Editing a minibinder against a GNAT family acetyltransferase

The target is an acetyltransferase (GNAT) family protein from Geodermatophilaceae.

Target sequence: MEPADRRLFCRLWGRLSRETVYRRFHAPVHALPEESVRRLVTVDHDLREAVVAVVGGEVVGVARYDRPVEDPSTAEIAVLVEDAWQGVGVGRQLLAEVTGLAARRGVRTLTATVQPDNGPVLGLLRRVLPGATLTPEADVYAVTSPLAAPEPLPTAPPRVPVLASATH

Starting binder sequence: SLEGAEYLRSERAVFEGREIELSVFRKEGNILVVLRPVDSDDEDEIMIKKFPNERYANEFIKYIKNQ

Modelled complex:
């Protein structure tokens, strides 16, 4: 991780509400989660990947996947968008980008863990992953979805200002 | 809530195929941006976004205008 990348995530963290943190981490987390930062900087662009949305030099959202070594056709995904940028298309574009990367790299099953009251993320997942099934597990939903092989046809350019894979 | 907020300015944009009004306020050291579809009186379609300063709010407005 470059020091500038860490500073960007530190500033992002300071802008998150407690509700957004709880929905992402499934627990109250009051300090910068060093393990999550470390995961973003250990991406290998194969088993681990992260995509960020950057606006005006600030990170406003992150989506990531992790593929278990023993079952690389499966990936766990997570998405986080800062409160002010929710509901305006950032999460959808991040998720589309990270799932597209996963599909091109051979992932055919996605998993996610979502708070039951996180209607926005549940709606987003149903739209992007229409074949998803939700299984109640304690106080979360375990989401599982097939992921189709990618289409080779290029799409129109994305409308977010910048999407970038996390480097290093 | 806009109670106690200082109005700063408004502008129009097209977002997701609809004309919207973007109204900017200052409240308690923060900047609020209100997005209201011009063709609707439904308060459930109004979004209020909170930013720590005008620089961040202006980047949000720029993003909305480019969508």
């Amino acid at each position: 991780m470059e020091p500038a990348d860490r500073r960007l995530f530190c500033r992002l963290w300071g802008r998150l509400s407690r509700e957004t943190v709880y929905r992402r981490f499934h627990a109250p987390v009051h300090a910068l989660p060093e393990e999550s930062v470390r995961r973003l900087v250990t991406v290998d662009h194969d088993l681990r990947e992260a995509v960020v949305a950057v606006v005006g030099g600030e990170v406003v959202g992150v989506a990531r996947y992790d593929r278990p070594v023993e079952d690389p056709s499966t990936a766990e995904i997570a998405v986080l968008v800062e409160d002010a940028w929710q509901g305006v298309g950032v999460g959808r574009q991040l998720l589309a980008e990270v799932t597209g990367l996963a599909a091109r790299r051979g992932v055919r099953t996605l998993t996610a863990t979502v708070q039951p009251d996180n209607g926005p993320v549940l709606g987003l997942l149903r739209r992007v992953l229409p074949g998803a099934t939700l299984t109640p597990e304690a106080d979360v939903y375990a989401v599982t979805s097939p992921l189709a092989a990618p289409e080779p046809l290029p799409t129109a350019p994305p409308r977010v200002p910048v999407l970038a894979s996390a480097t290093h | 809530s806009l109670e106690g907020a200082e109005y700063l300015r408004s502008e129009r944009a097209v977002f997701e195929g609809r004309e919207i009004e973007l109204s900017v306020f200052r409240k308690e050291g923060n900047i609020l941006v209100v997005l209201r579809p011009v063709d609707s009186d439904d308060e459930d379609e109004i979004m209020i976004k909170k930013f720590p300063n005008e620089r961040y709010a202006n980047e949000f407005i720029k993003y909305i205008k480019n969508q």

All structures and binding outcomes here are computer predictions, not laboratory measurements.

The first candidate carries F15Q, in the binder's first strand, where Phe15 packs against the target's Val88. Upon this edit, the complex is predicted to form far less readily. Gln15 only grazes Val88, and the binder's Met47 loses its hold on that valine, although the binder's Gln67 gains a hydrogen bond to its backbone. A polar amide is probably a poor cover for a nonpolar side chain. The starting design remains the running best.

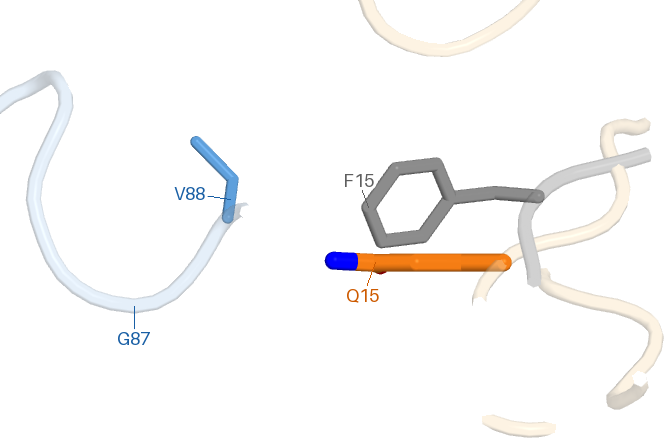
F15Q beside target Gly87 and Val88, with the old side chain in gray, the new one in orange and target residues in blue. Dashes in these pictures mark polar contacts in a single prediction; the text counts only contacts that most of the models share.

F51Y adds a hydroxyl to a ring in the binder's fourth strand that rests on target Ala84. In this variant, the predicted interaction is greatly weakened. Tyr51 still rests there and hydrogen-bonds to the alanine's backbone, and binder Glu59 gains contact with target Val55, but binder Lys49 no longer packs on Ala84. Making room for the hydroxyl may disturb the neighboring lysine, so a new hydrogen bond need not be a net gain.

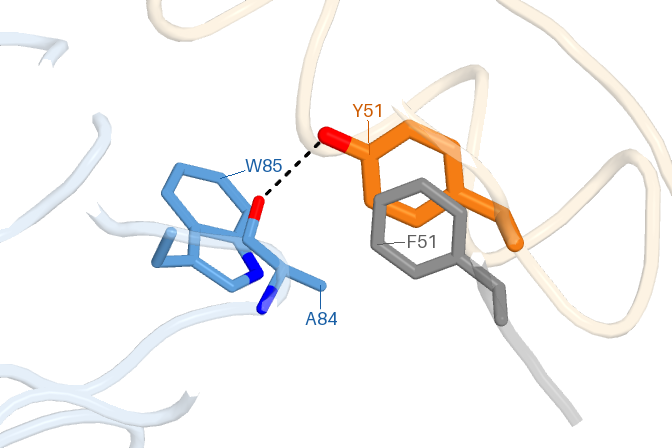
F51Y with target Ala84 and Trp85.

F60Q changes a residue in the binder's helix that lies against target Trp85 and Val88. With glutamine installed, the design is expected to be a far inferior binder. It cannot be placed on the target with confidence, so there are no new contacts to read. The likely cause is the loss of a broad nonpolar surface between the tryptophan and the valine.

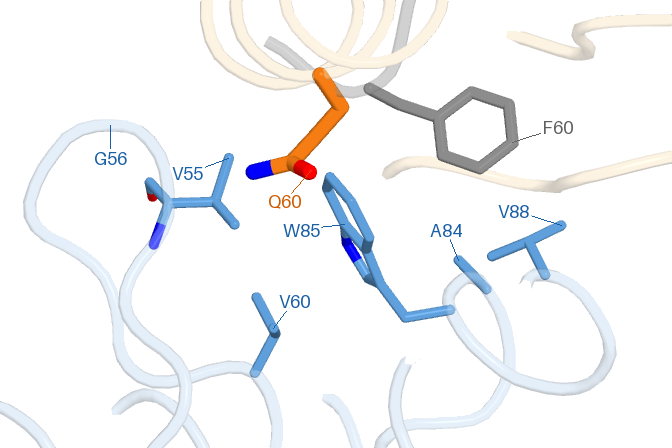
F60Q, laid onto the earlier design's pose, with target residues including Ala84, Trp85 and Val88.

K49N shortens a fourth-strand lysine that packs on target Ala84 and hydrogen-bonds to the backbone of target Gln86. Upon this edit, the modelled complex forms much less readily, and no reliable binding arrangement emerges. Lysine offers a nonpolar stem with a hydrogen-bond donor at its tip, and asparagine is probably too short to do both jobs.

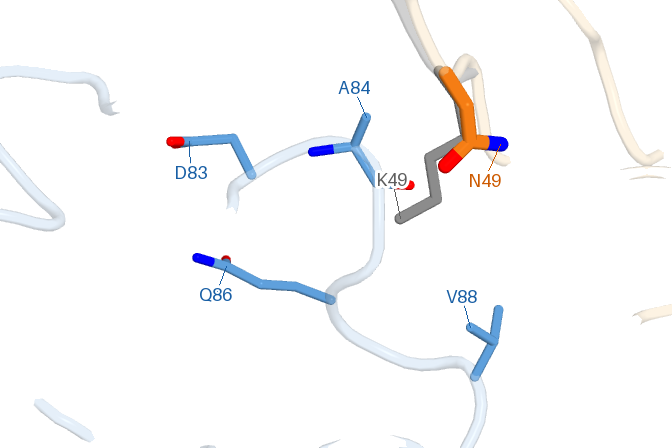
K49N with target Asp83, Ala84, Gln86 and Val88.

F60L puts a smaller nonpolar residue in place of the binder ring that touches target Trp85 and Val88. In this variant, the computed interaction is weakened. Leu60 keeps Trp85 but misses Val88, and binder Met47 slips from Val88 to target Gly87. Being hydrophobic seems insufficient here without the size and shape to span both partners.

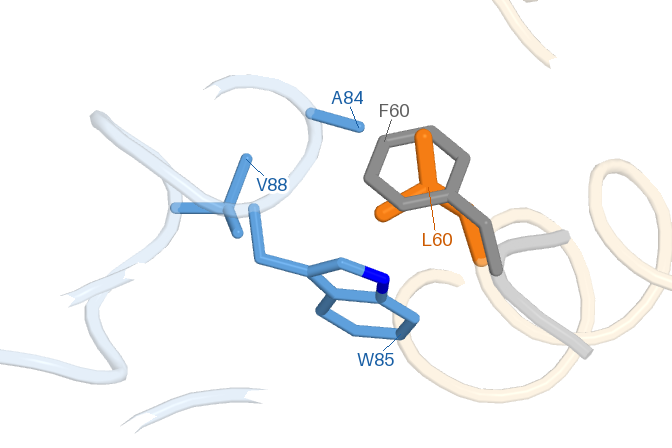
F60L with target Ala84, Trp85 and Val88.

F15R replaces the binder's first-strand ring on target Val88 with a long, charged side chain. With arginine installed, the binder is predicted to be inferior. Arg15 hydrogen-bonds to the backbone of target Gly87, while binder Gln67 bonds to the Val88 backbone and binder Glu59 meets target Val55. Neither Arg15 nor binder Met47 packs on Val88, however, and the additions apparently fail to repay that lost covering.

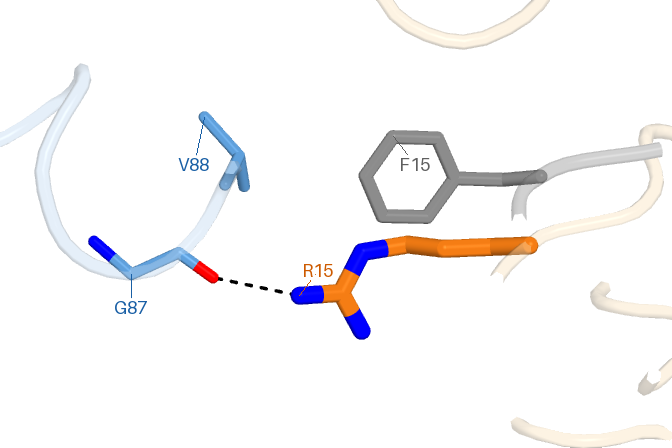
F15R with target Gly87 and Val88.

Y56F removes the hydroxyl from a binder helix residue that only brushes target Arg15 and Glu58. Upon this edit, the complex is predicted to form more readily. Phe56 makes just a glancing contact with Glu58, so the contacts offer no clear explanation. Y56F is carried forward in the running best.

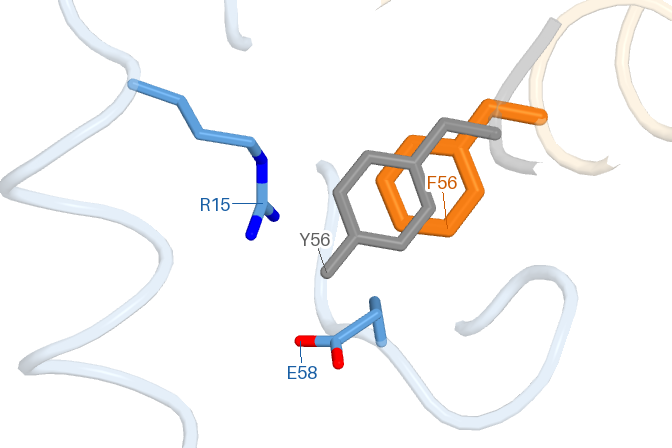
Y56F with target Arg15 and Glu58.

F56R edits the same binder position, where phenylalanine skims target Glu58. In this variant, the modelled interaction is strengthened. Arg56 packs against Glu58 and hydrogen-bonds to the backbone of target Val55, while binder Glu59 loses its packing on target Gly56. Arginine's reach and its positive charge near a glutamate plausibly outweigh its closeness to the like-charged target Arg15. The running best now carries Arg56.

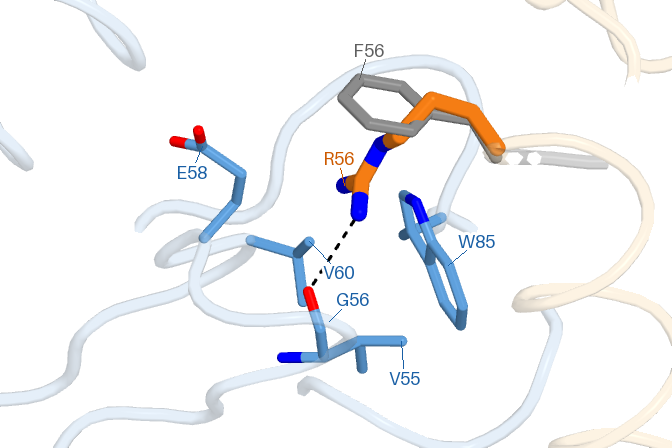
F56R with target residues including Val55, Gly56 and Glu58.

M47Q alters the binder's fourth strand, where methionine packs on target Val88. With glutamine installed, the design is expected to be a roughly equivalent binder. Gln47 gives up the packing and hydrogen-bonds to the backbone of target Gly87, which looks like an even trade. The running best keeps Met47.

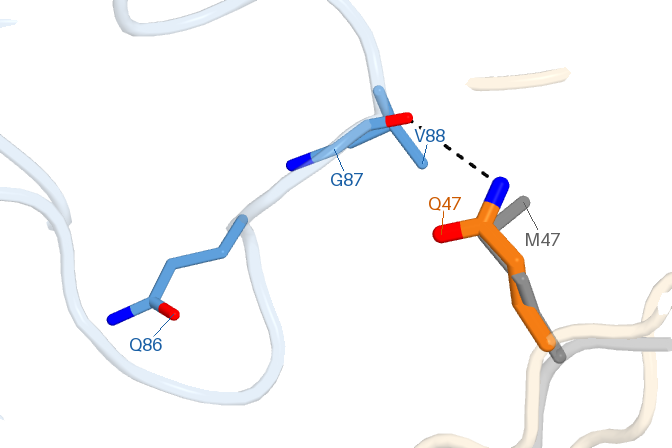
M47Q with target Gln86, Gly87 and Val88.

N58D adds a negative charge at a binder helix position with no consistent target contact. Upon this edit, the computed complex forms about as readily. Asp58 also stays clear of the target, which probably explains the indifference. The edit is not kept.

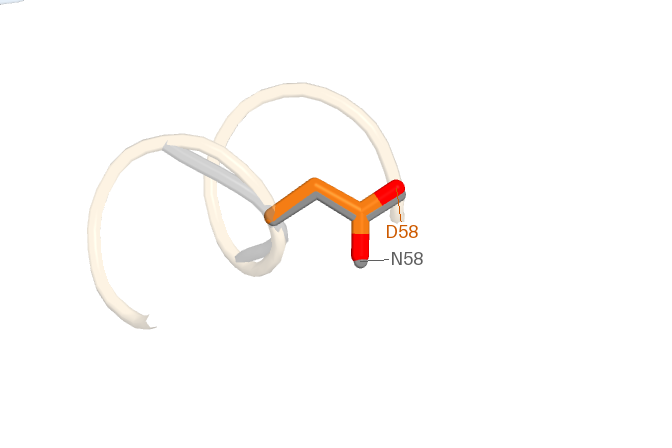
N58D, with the old binder laid onto the new pose and no target residue near enough to draw.

F60D puts a short acid in place of the binder ring lying on target Trp85 and Val88. In this variant, the predicted interaction is severely weakened, and the binder finds no dependable placement. Aspartate lacks the ring's surface, and burying its charge against nonpolar groups would likely be costly.

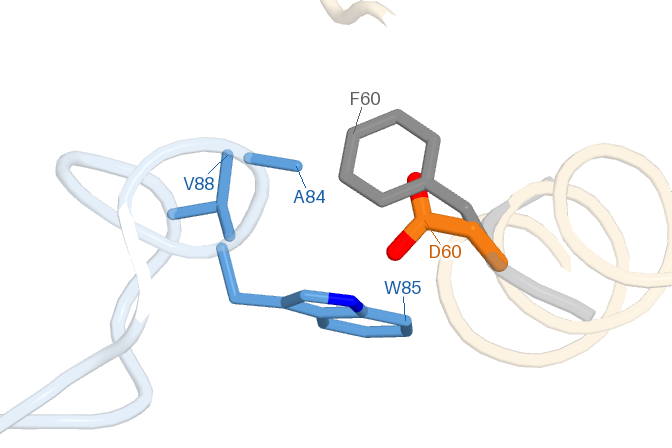
F60D, laid onto the earlier design's pose, with target Ala84, Trp85 and Val88.

F15M swaps the binder's first-strand ring on target Val88 for a flexible nonpolar chain. With methionine installed, the binder is predicted to be inferior. Met15 does pack on Val88, yet binder Met47 loses that contact and binder Gln67 bonds to the valine's backbone, just as with glutamine and arginine at position 15. This shared shift suggests that the rigid ring also organizes its neighbors.

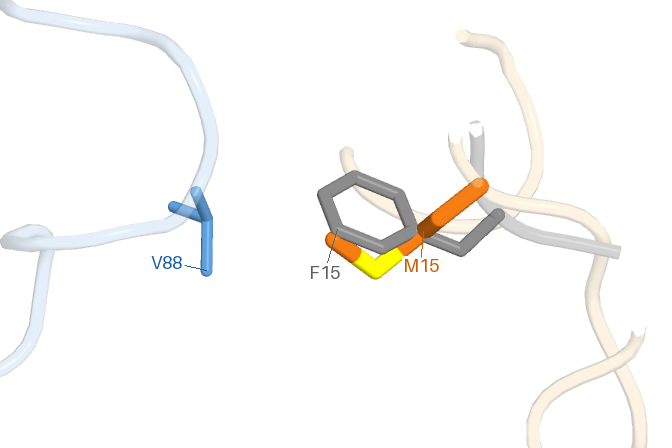
F15M with target Val88.

K49N is next made in the binder carrying Arg56, where Lys49 still packs on target Ala84 and bonds to the target's Gln86 backbone. Upon this edit, the modelled complex forms far less readily. This time there are contacts to inspect: Asn49 bonds to the Ala84 backbone, and binder Met47 and Phe51 gain packing on target Gly87 and Trp85, respectively. Both of lysine's original contacts are gone, again suggesting that length matters.

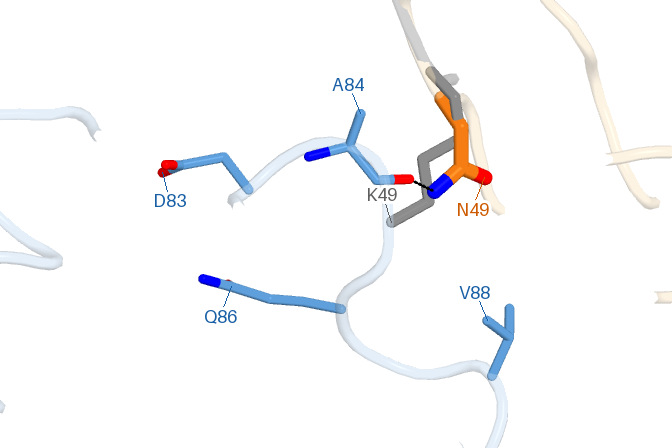
K49N in the Arg56 binder, with target Asp83, Ala84, Gln86 and Val88.

R56K and E59V come together in the binder's helix. Arg56 bonds to the target's Val55 backbone and packs on Glu58 near Arg15, while Glu59 lightly touches target Val55, Gly56 and Trp85. In this variant, the computed interaction is greatly weakened. Val59 packs on Val55 and Trp85, but Lys56 hardly reaches Glu58 and makes no backbone bond. Losing arginine's contacts is a plausible cause, though the paired edits leave the blame unresolved.

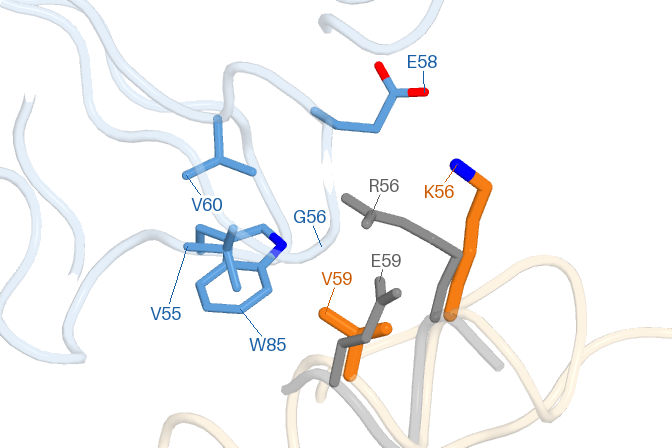
R56K and E59V with target residues including Val55, Glu58 and Trp85.

F60M offers methionine in place of the binder ring spanning target Trp85 and Val88. With it installed, the design is expected to be a much inferior binder. Like leucine, Met60 holds only Trp85, and binder Met47 moves from Val88 to target Gly87. Binder Tyr63 shifts its hydrogen bond from the backbone of Val88 to that of target Gly89, and binder Glu59 meets target Val55. Without the ring, the fit around Val88 appears to loosen.

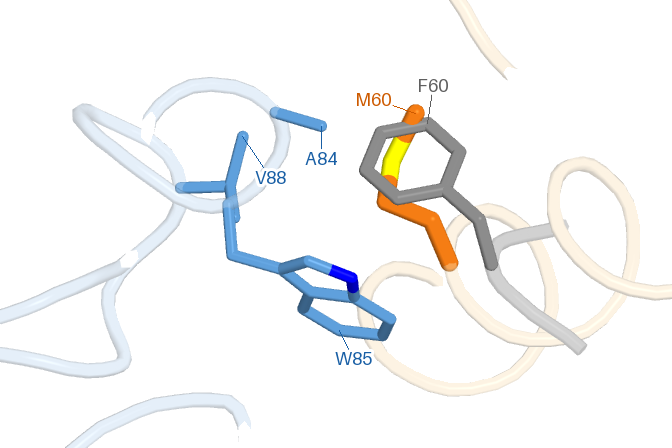
F60M with target Ala84, Trp85 and Val88.

K49I is then paired with F60M, replacing the binder's lysine on target Ala84 and Gln86 and its ring on target Trp85 and Val88. Upon these edits, the complex is predicted to form far less readily, with no trustworthy placement. Isoleucine's side chain cannot donate a hydrogen bond, but F60M already fares poorly alone, so the share due to K49I is unknown.

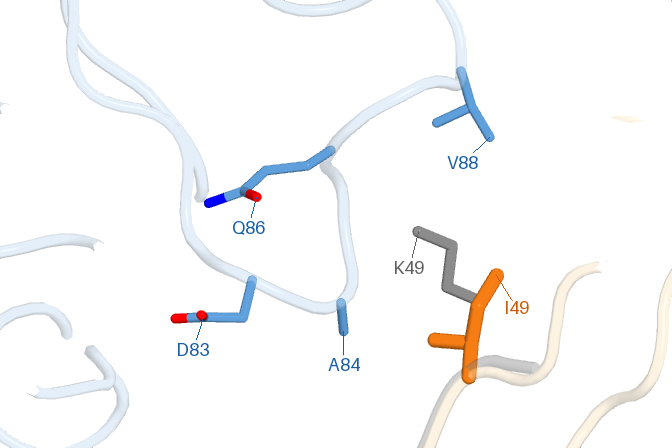
K49I, laid onto the earlier design's pose, with target Asp83, Ala84, Gln86 and Val88.

Y7K and M47Q are also made together. Binder Tyr7, in the first strand, has no lasting target contact, and binder Met47 packs on target Val88. In this variant, the modelled interaction is strengthened. Gln47 again bonds to the target's Gly87 backbone, while Lys7 makes no lasting contact. Because M47Q alone made little difference, the gain seems to need Y7K, by itself or in combination, although the contacts do not show why. Both edits join the running best.

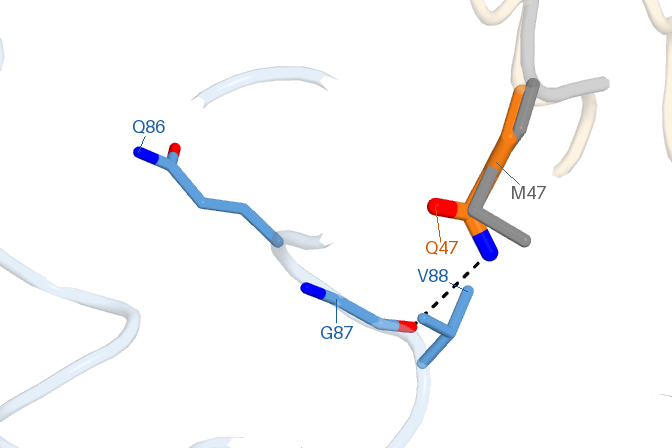
M47Q with target Gln86, Gly87 and Val88.

Y63L replaces a binder helix tyrosine that packs on target Trp85, Val88 and Val90 and hydrogen-bonds to the Val88 backbone and to target Gln93. With leucine installed, the binder is predicted to be far inferior. Leu63 retains only Trp85, and the bonds from binder Gln47 to target Gly87 and from binder Gln67 to Gln93 vanish. Both ring and hydroxyl probably matter, and leucine supplies neither, so the edit is dropped.

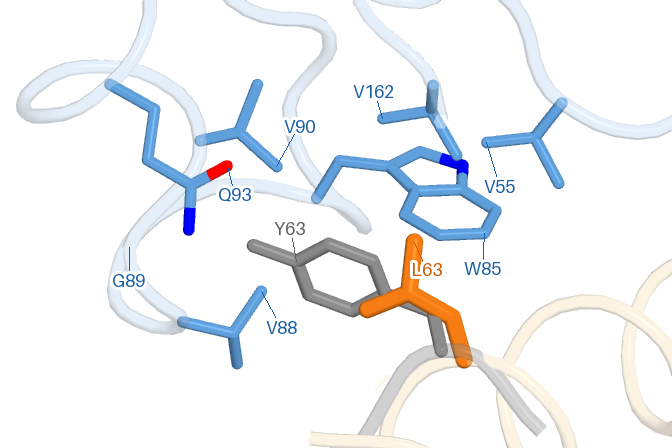
Y63L with target residues including Trp85, Val88, Val90 and Gln93.

The best design overall carries Y7K, M47Q and Y56R. It is predicted to bind far better than the starting design, with a confidently modelled interface.

Final binder sequence: SLEGAEKLRSERAVFEGREIELSVFRKEGNILVVLRPVDSDDEDEIQIKKFPNERRANEFIKYIKNQ

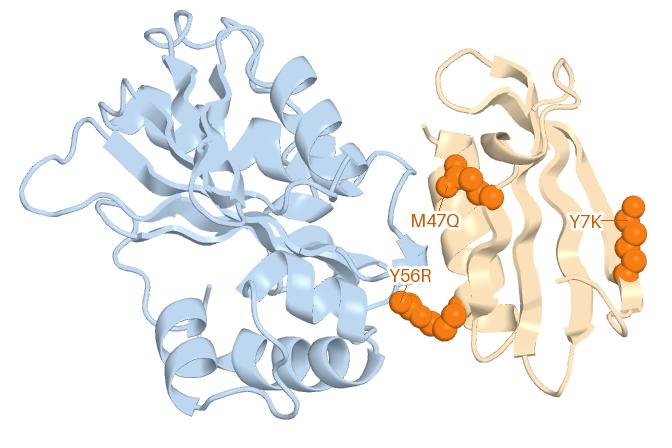
The whole final complex, with the target in pale blue, the binder in pale orange and the side chains that differ from the start as orange spheres.

The predictions favor a binder that covers the target's Ala84, Trp85 and Val88 with aromatic rings: phenylalanine at 15 on Val88, at 51 on Ala84 and at 60 across Trp85 and Val88, plus tyrosine at 63 for packing and hydrogen bonds. Binder Ile64 also rests on Val88, though it is never varied.

Around this patch, they favor long polar side chains that reach the target's backbone, with Lys49 bonding to Gln86 and Arg56 to Val55. Position 47 accepts methionine or glutamine, and lysine at 7 is favored alongside Gln47. In the final model, binder Glu16 forms a salt bridge with target Arg92 and binder Gln67 bonds to target Gln93, but neither is tested by an edit. The predictions argue against replacing the rings at 15, 60 or 63 with polar or aliphatic side chains, adding a hydroxyl at 51, or shortening Lys49, even where the edit brings a new hydrogen bond.